The target is type III secretion specific chlamydia chaperone 2, from Parachlamydiaceae. Its binding site is largely helical and mixes nonpolar patches with charged side chains.

Target sequence: MKSDEEQIKKAVESLGEQLKNDASQEKNVTQLADEFFKNGHMPKDLLNLSDQQVEGLYAQGYNFYQTGRYKDAVQVFRLLIMLNANEAKYILGLASCFHMMKEYKNAVDTYTICCVLDPENPIPYYHMSDCFVAMKDSYSTIIALEMAIKRAGSKPEFQMLKDRALLTIKHLQEEIKDTIKAEK

Starting minibinder, 92 residues: MRKRRGGGDDLLDDIIDPLARPLLRGVLAWVKSLDPRISGDPRLRKYVVLFAVSILDVINDPEDRLFIAAIAAYSLGKTISIYKELKRRLRQ

Folding the sequences together gives this model.
Amino acid sequence: MKSDEEQIKKAVESLGEQLKNDASQEKNVTQLADEFFKNGHMPKDLLNLSDQQVEGLYAQGYNFYQTGRYKDAVQVFRLLIMLNANEAKYILGLASCFHMMKEYKNAVDTYTICCVLDPENPIPYYHMSDCFVAMKDSYSTIIALEMAIKRAGSKPEFQMLKDRALLTIKHLQEEIKDTIKAEK
Amino acid sequence: MRKRRGGGDDLLDDIIDPLARPLLRGVLAWVKSLDPRISGDPRLRKYVVLFAVSILDVINDPEDRLFIAAIAAYSLGKTISIYKELKRRLRQ
């Protein structure tokens, strides 16, 4: 069996091959991306933004989100992520935009990034469950809610989340049971 | 040469989405399985996130797919390079 590292490298090479119509263009595209990051067409370091300026940009993205301007908010959160990819609230903001735009596959995948960055946070798992409900995937919904409950633990700030998650699991399990009876 | 996808019968979405999402999910699952001393490294996480967001952009932004795919490939290459460096240090 190949290592996980080799499998990932192979998958990227396969994706690059399918997205390009010329193998020599793959080298050129990689060189262009390297120049872009080095030469600062969107350089994090060359922007010299203070923490206050970055927080102001976040507030603008949040305002776009609150006023229903989700496509504008997406662009702001994408910029914020390029400035600081380790800040989980920017990824959560992006996921929330996809969620409100009803782009549920994108939302679930973006919430999964949040789970990698902040593994003890139950909130992305709970939001993933809402996406799975909308996609009519009851089994994935239950799994996501169980993960949210596990991460919430005994923390009092997440008690309402746990109560809602448990109630939803109960209802879905009853629906599955009733569906099985009706098929008999 | 790939063209921008248009209306409701777009064959490229049918090809790119089924390949890009499993790749994204596979990389995220791999990172989740790593030693926390590796997966918690800020340099590694930076490029994992840039890769993951770029793959989502490949799915959603057909006009810039080639450039965005280059960012994704670069970011995954850096991820692998940093992972190898961190794994070597933990063995020492």

At the start, binder helix 3 lies against target Ile81, Ala85, Ile113 and Leu117, and its Asp57 pairs with target Arg78. Helix 1 brings Arg21 and Arg25 to target Asp109. All structures and binding outcomes here are computed, not measured. Each trial mutates the parent sequence, meaning the best design so far.

## Trial 1: Ile59 to Asn

Versus the parent sequence, the Ile59 to Asn variant is predicted to bind worse. Ile59, on binder helix 3, only grazes target Asn106, yet with Asn the complex cannot be modelled reliably. So faint a contact hardly explains the loss, though a polar residue here might unsettle the binder's own fold. Ile59 stays.

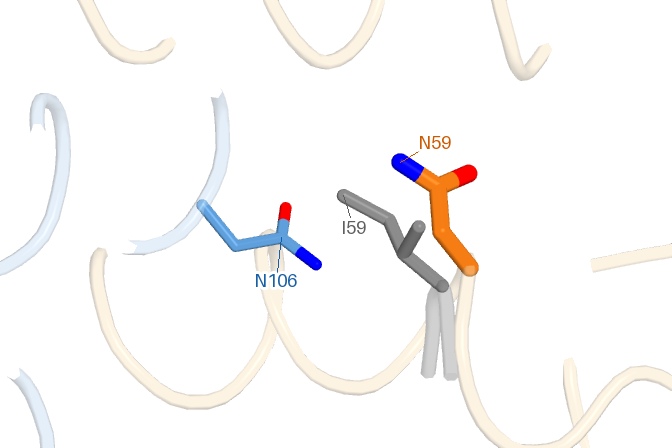
Ile59 to Asn, with the old side chain in gray, the new one in orange and target Asn106 in blue. Only one of the repeated predictions is pictured each time, with dashes for its possible hydrogen bonds; only those that persist from model to model count as bonds in the text.

## Trial 2: Leu56 to Phe

Leu56 to Phe is predicted to make the binder less potent at binding the target than the parent sequence. On helix 3, Leu56 rests against target Asn106 and Thr110, whereas the Phe variant finds no dependable placement. The rigid ring may be too bulky for this space, and the mutation is dropped.

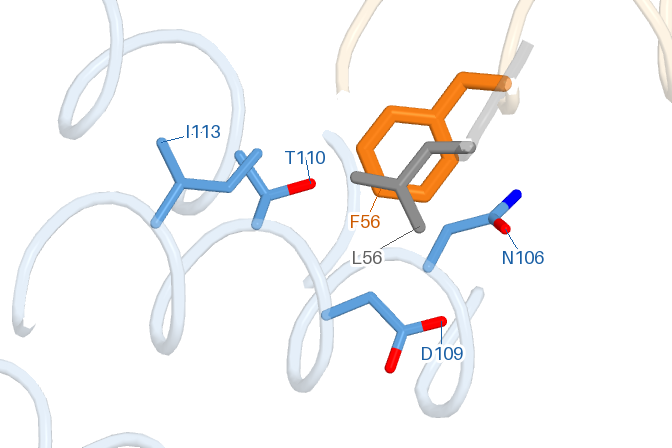
Leu56 to Phe, beside target Asn106, Asp109, Thr110 and Ile113.

## Trial 3: Asp64 to Gln

Asp64 to Gln seems to enhance predicted affinity. Neither residue at this binder loop position holds a lasting contact with the target. The binder shifts, its Tyr74 reaching target Ile8 and its Leu23 leaving target Val12, but these changes do not clearly account for the gain. Gln64 joins the parent sequence.

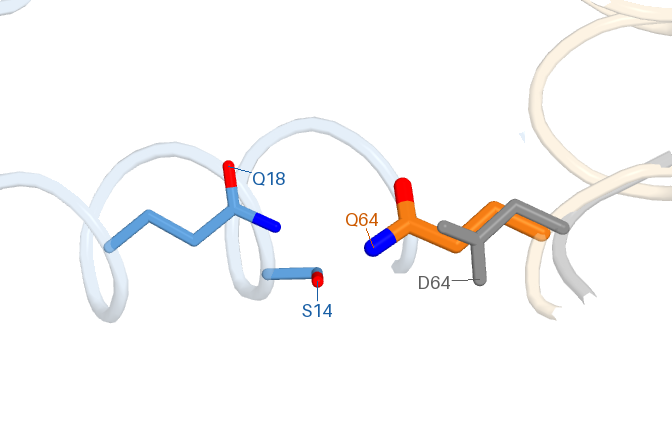
Asp64 to Gln near target Ser14 and Gln18, with the old binder laid onto the new pose.

## Trial 4: Arg45 to Gln

For the Arg45 to Gln variant, computed affinity is far higher than for the parent sequence. Both side chains lie against target Leu117 from helix 3, but the binder repositions. Its Arg25 now presses on target Asp109 and its Ile71 on target Phe37, while its Leu28 and Tyr74 leave target Val116 and Ile8, respectively. A shorter, neutral side chain may sit more easily beside nonpolar Leu117 and permit this adjustment. Gln45 is carried forward.

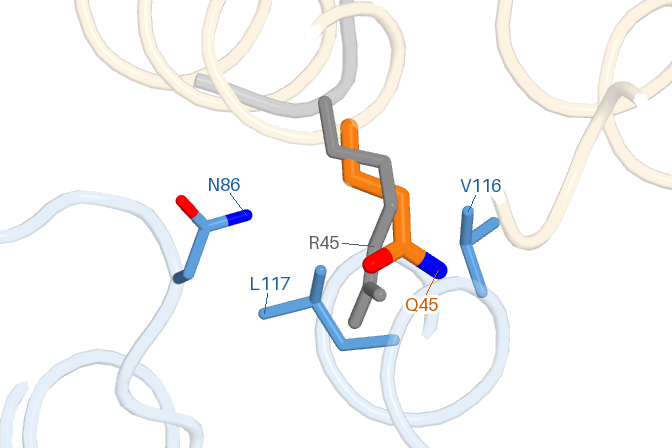
Arg45 to Gln, with target Asn86, Val116 and Leu117.

## Trial 5: Positions 28, 57 and 60

The form combining Leu28 to Phe, Asp57 to His and Asn60 to Tyr is expected to grip the target far less tightly. In the parent sequence, Leu28 on helix 1 touches target Thr112 and Ile113. On helix 3, Asp57 forms a salt bridge with target Arg78, and Asn60 hydrogen-bonds to target Asn106. The variant yields no trustworthy complex. Added bulk and the lost negative charge are plausible causes, but they cannot be separated. None of the three is kept.

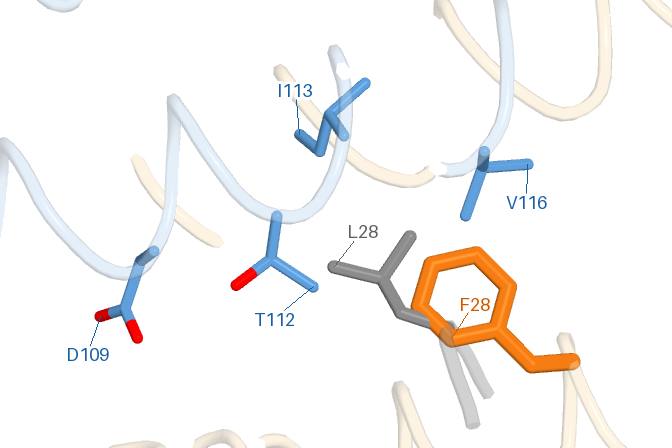
Leu28 to Phe, with target Asp109, Thr112, Ile113 and Val116.

## Trial 6: Leu56 to Val

The binder bearing Leu56 to Val is predicted to engage the target far less tightly than the parent sequence does. Leu56 contacts target Thr110, while Val meets target Phe98 in a shifted pose. Despite some new contacts elsewhere, binder Arg25 and Leu28 lose their packing against target Asp109 and Ile113. With both a larger and a smaller replacement faring worse, leucine's particular shape may matter, and it stays.

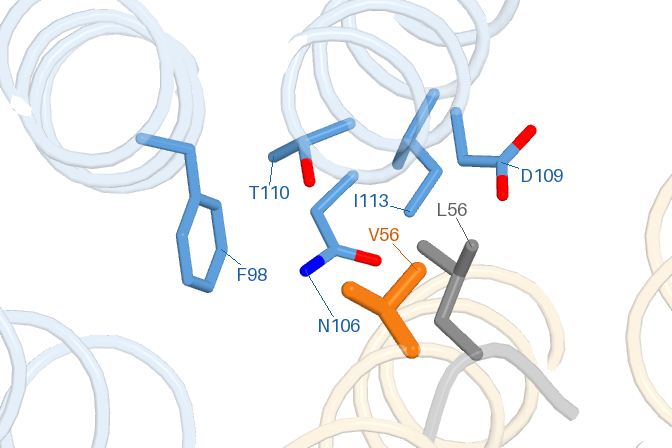
Leu56 to Val, among target Phe98, Asn106, Thr110 and Ile113.

## Trial 7: Positions 57, 64 and 74

Versus the parent sequence, the combination of Asp57 to Glu, Gln64 to Arg and Tyr74 to Pro is predicted to bind far worse. Glu57 keeps the negative charge but loses the salt bridge to target Arg78, and Arg64 puts a positive charge near that same arginine. On helix 4, Pro74 meets target Phe37, whereas Tyr74 only brushed target Asn39. The binder also moves, separating its Val49 from target Ile91. Lost charge pairing, repulsion and helix distortion by proline could all contribute. The set is discarded.

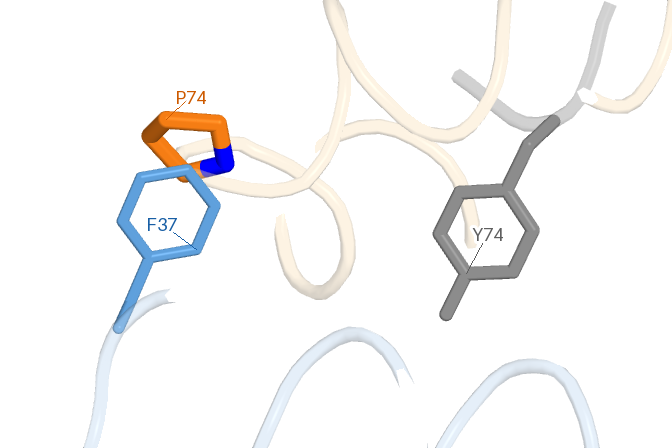
Tyr74 to Pro beside target Phe37, with the old binder superimposed on the new pose.

## Trial 8: Positions 24, 28 and 46

Together, Leu24 to Phe, Leu28 to Phe and Lys46 to Met are expected to make binding far weaker than in the parent sequence. The two helix 1 leucines cover target Asp109, Thr112 and Ile113, while Lys46 on helix 3 skims target Met42, Ala85 and Asn86. No reliable arrangement emerges for the variant. Two rings may crowd the target helix, but no mutation is tested alone, and none is retained.

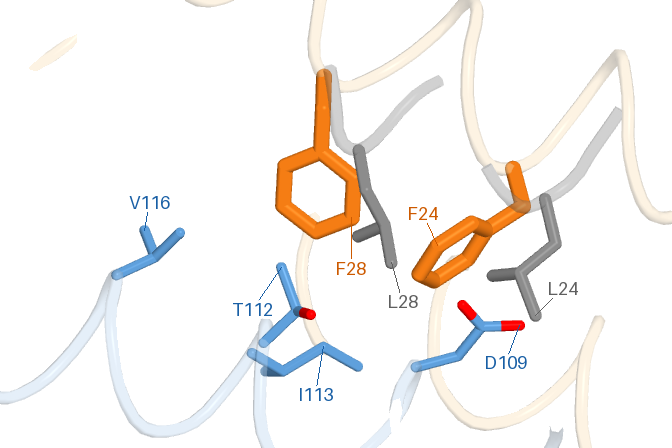
Leu24 to Phe and Leu28 to Phe, with target Asp109, Thr112, Ile113 and Val116.

## Trial 9: Asp61 to Tyr

Asp61 to Tyr appears to enhance modelled affinity. This binder loop residue gives up a salt bridge with target Arg78, instead lying against that arginine and hydrogen-bonding to target Gln75. As the pose shifts, binder Leu28, Gln64 and Phe67 reach target Val116, Lys38 and Gly40, respectively, while binder Ile71 leaves target Phe37. Tyrosine offers both a flat packing surface and a polar tip, which may outweigh the lost charge pair. Tyr61 is kept.

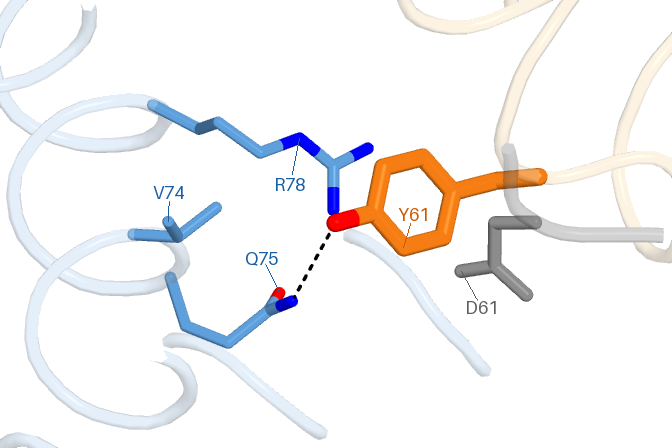
Asp61 to Tyr, with target Val74, Gln75 and Arg78.

## Trial 10: Val49 to Arg

With Val49 to Arg, predicted affinity is far lower than for the parent sequence. Val49, on helix 3, nestles among target Ala85, Ile91, Ile113 and Leu117. Arg loses the Ile113 contact, and the displaced binder gains some contacts but gives up others, including the backbone hydrogen bond from its Pro42 to target Asn86. Fitting a long, charged side chain into this nonpolar patch is probably costly. Val49 remains.

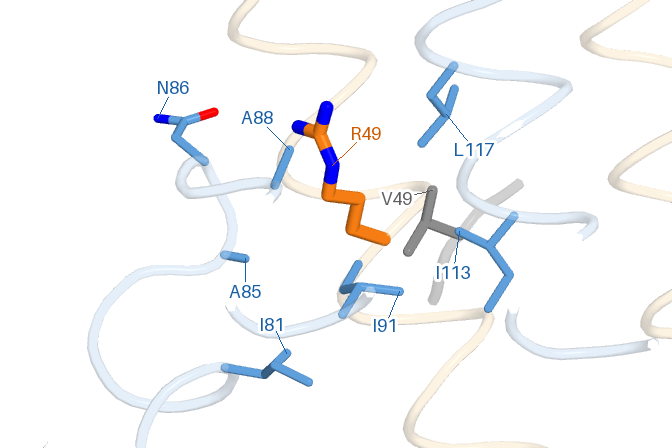
Val49 to Arg, among target Ala85, Ile91, Ile113 and Leu117.

## Trial 11: Positions 17, 50 and 68

The form carrying Asp17 to Glu, Leu50 to Ile and Ile68 to Tyr is predicted to grip the target more tightly. Glu17 on helix 1 just reaches target Lys105, and Ile50 on helix 3 keeps leucine's contacts with target Met82 and Ala85. On helix 4, Ile68 scarcely met target Arg78, but Tyr68 hydrogen-bonds to it and to the backbone of target Phe37, against which it also rests. Binder Tyr61 gains a hydrogen bond to Arg78 too. This network may help, although the gain belongs to the three mutations jointly. All are carried forward.

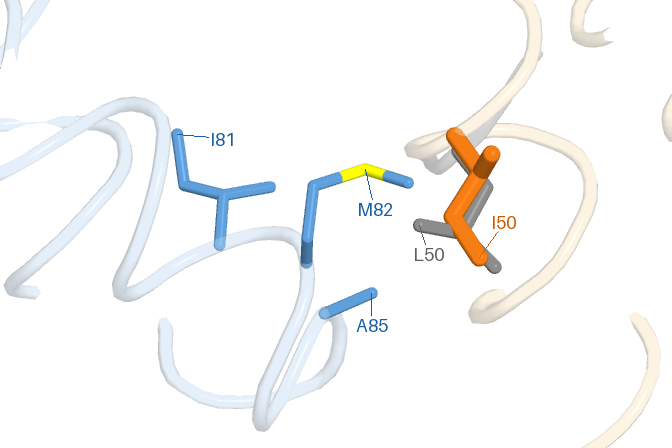
Leu50 to Ile, with target Ile81, Met82 and Ala85.

## Trial 12: Lys46 to Trp

The binder bearing Lys46 to Trp is expected to engage the target about as tightly as the parent sequence does. Lys46 touches target Ala85, and the larger ring extends that contact to target Asn84 and Asn86. Covering more of this rather polar stretch brings no evident benefit, so Lys46 stays.

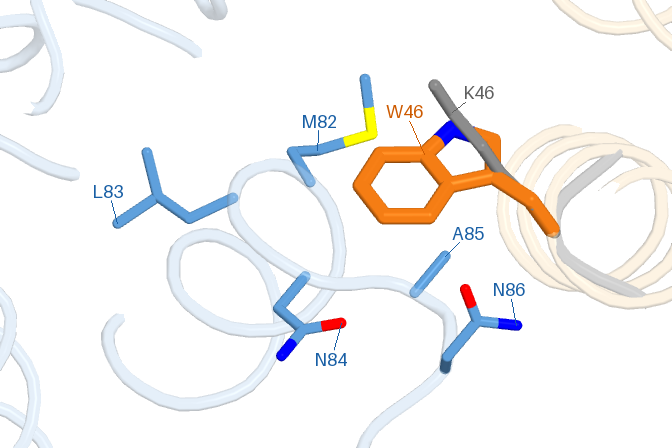
Lys46 to Trp near target Asn84, Ala85 and Asn86, with the old binder overlaid on the new pose.

## Trial 13: Tyr68 to Trp

Versus the parent sequence, the Tyr68 to Trp variant is predicted to bind about equally well. Trp trades tyrosine's hydrogen bonds to target Phe37 and Arg78 for packing against target Met82. Meanwhile, binder Gln64 leaves target Lys38 and hydrogen-bonds to Arg78, which may compensate. Tyr68 is retained.

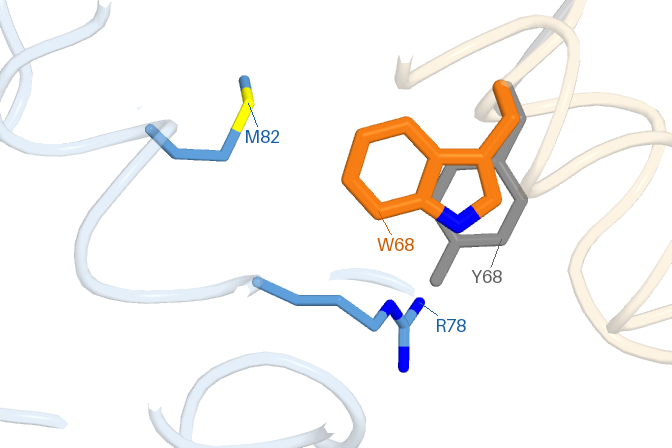
Tyr68 to Trp beside target Arg78 and Met82, with the old binder laid onto the new pose.

## Trial 14: Arg21 to Lys

Arg21 to Lys seems to diminish predicted affinity sharply. From helix 1, Arg21 lies along target Lys105, hydrogen-bonds to target Asn106 and pairs with target Asp109. Lys preserves only the salt bridge. Charge alone appears insufficient, probably because arginine's broad guanidinium group can serve several partners at once. Arg21 stays.

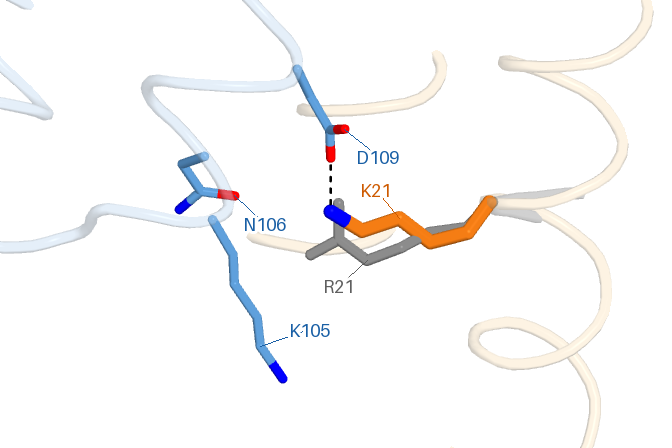
Arg21 to Lys with target Lys105, Asn106 and Asp109, the old binder superimposed on the new pose.

## Trial 15: Asn60 to His

For the Asn60 to His variant, computed affinity is lower than for the parent sequence. The hydrogen bond from this helix 3 position switches from target Asn106 to target Glu103, while binder Leu56 gains contact with Asn106. The compact amide pairing may fit better, and Asn60 is kept.

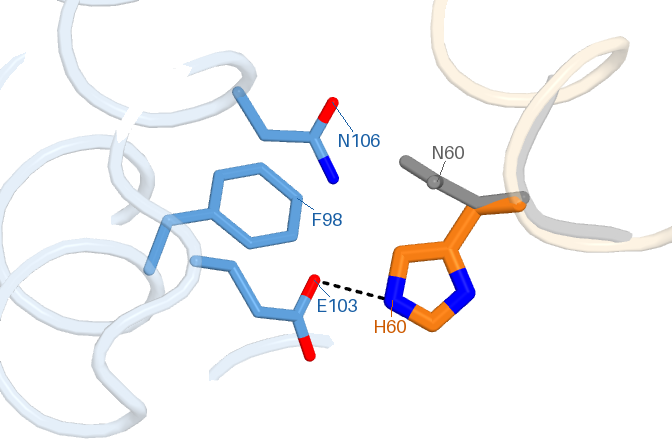
Asn60 to His, with target Phe98, Glu103 and Asn106.

## What this target wants from a binder

The best design comes from trial 11 and is predicted to bind far better than the start, with a confidently modelled interface. It carries Asp17 to Glu, Arg45 to Gln, Leu50 to Ile, Asp61 to Tyr, Asp64 to Gln and Ile68 to Tyr.

Final sequence: MRKRRGGGDDLLDDIIEPLARPLLRGVLAWVKSLDPRISGDPRLQKYVVIFAVSILDVINYPEQRLFYAAIAAYSLGKTISIYKELKRRLRQ

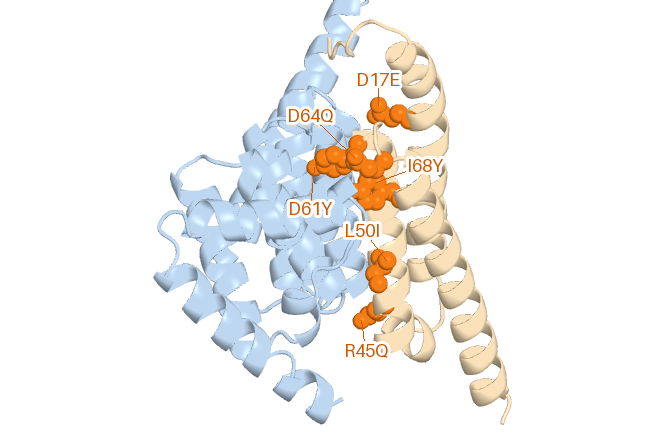
The final complex, with the target in pale blue, the binder in pale orange and side chains that differ from the start as orange spheres.

The predictions favor compact nonpolar residues at binder positions 49, 50, 52 and 53, facing the patch formed by target Ile81, Met82, Ala85, Ile91, Ile113 and Leu117. Beside it, they prefer neutral Gln to Arg at binder position 45, and Leu to Phe or Val at 56.

Two polar clusters flank this core. Binder Arg21, Arg25 and Asn60 engage target Asn106 and Asp109. Binder Asp57, Tyr61 and Tyr68 surround target Arg78, with Trp about as good at 68, while binder Gln64 reaches target Lys38.

The predictions disfavor Arg at binder position 49, Lys at 21, Asn at 59 and His at 60. Phe at 24 or 28, replacement of Asp57, Arg at 64 and Pro at 74 also merit caution, though they appear only in combinations.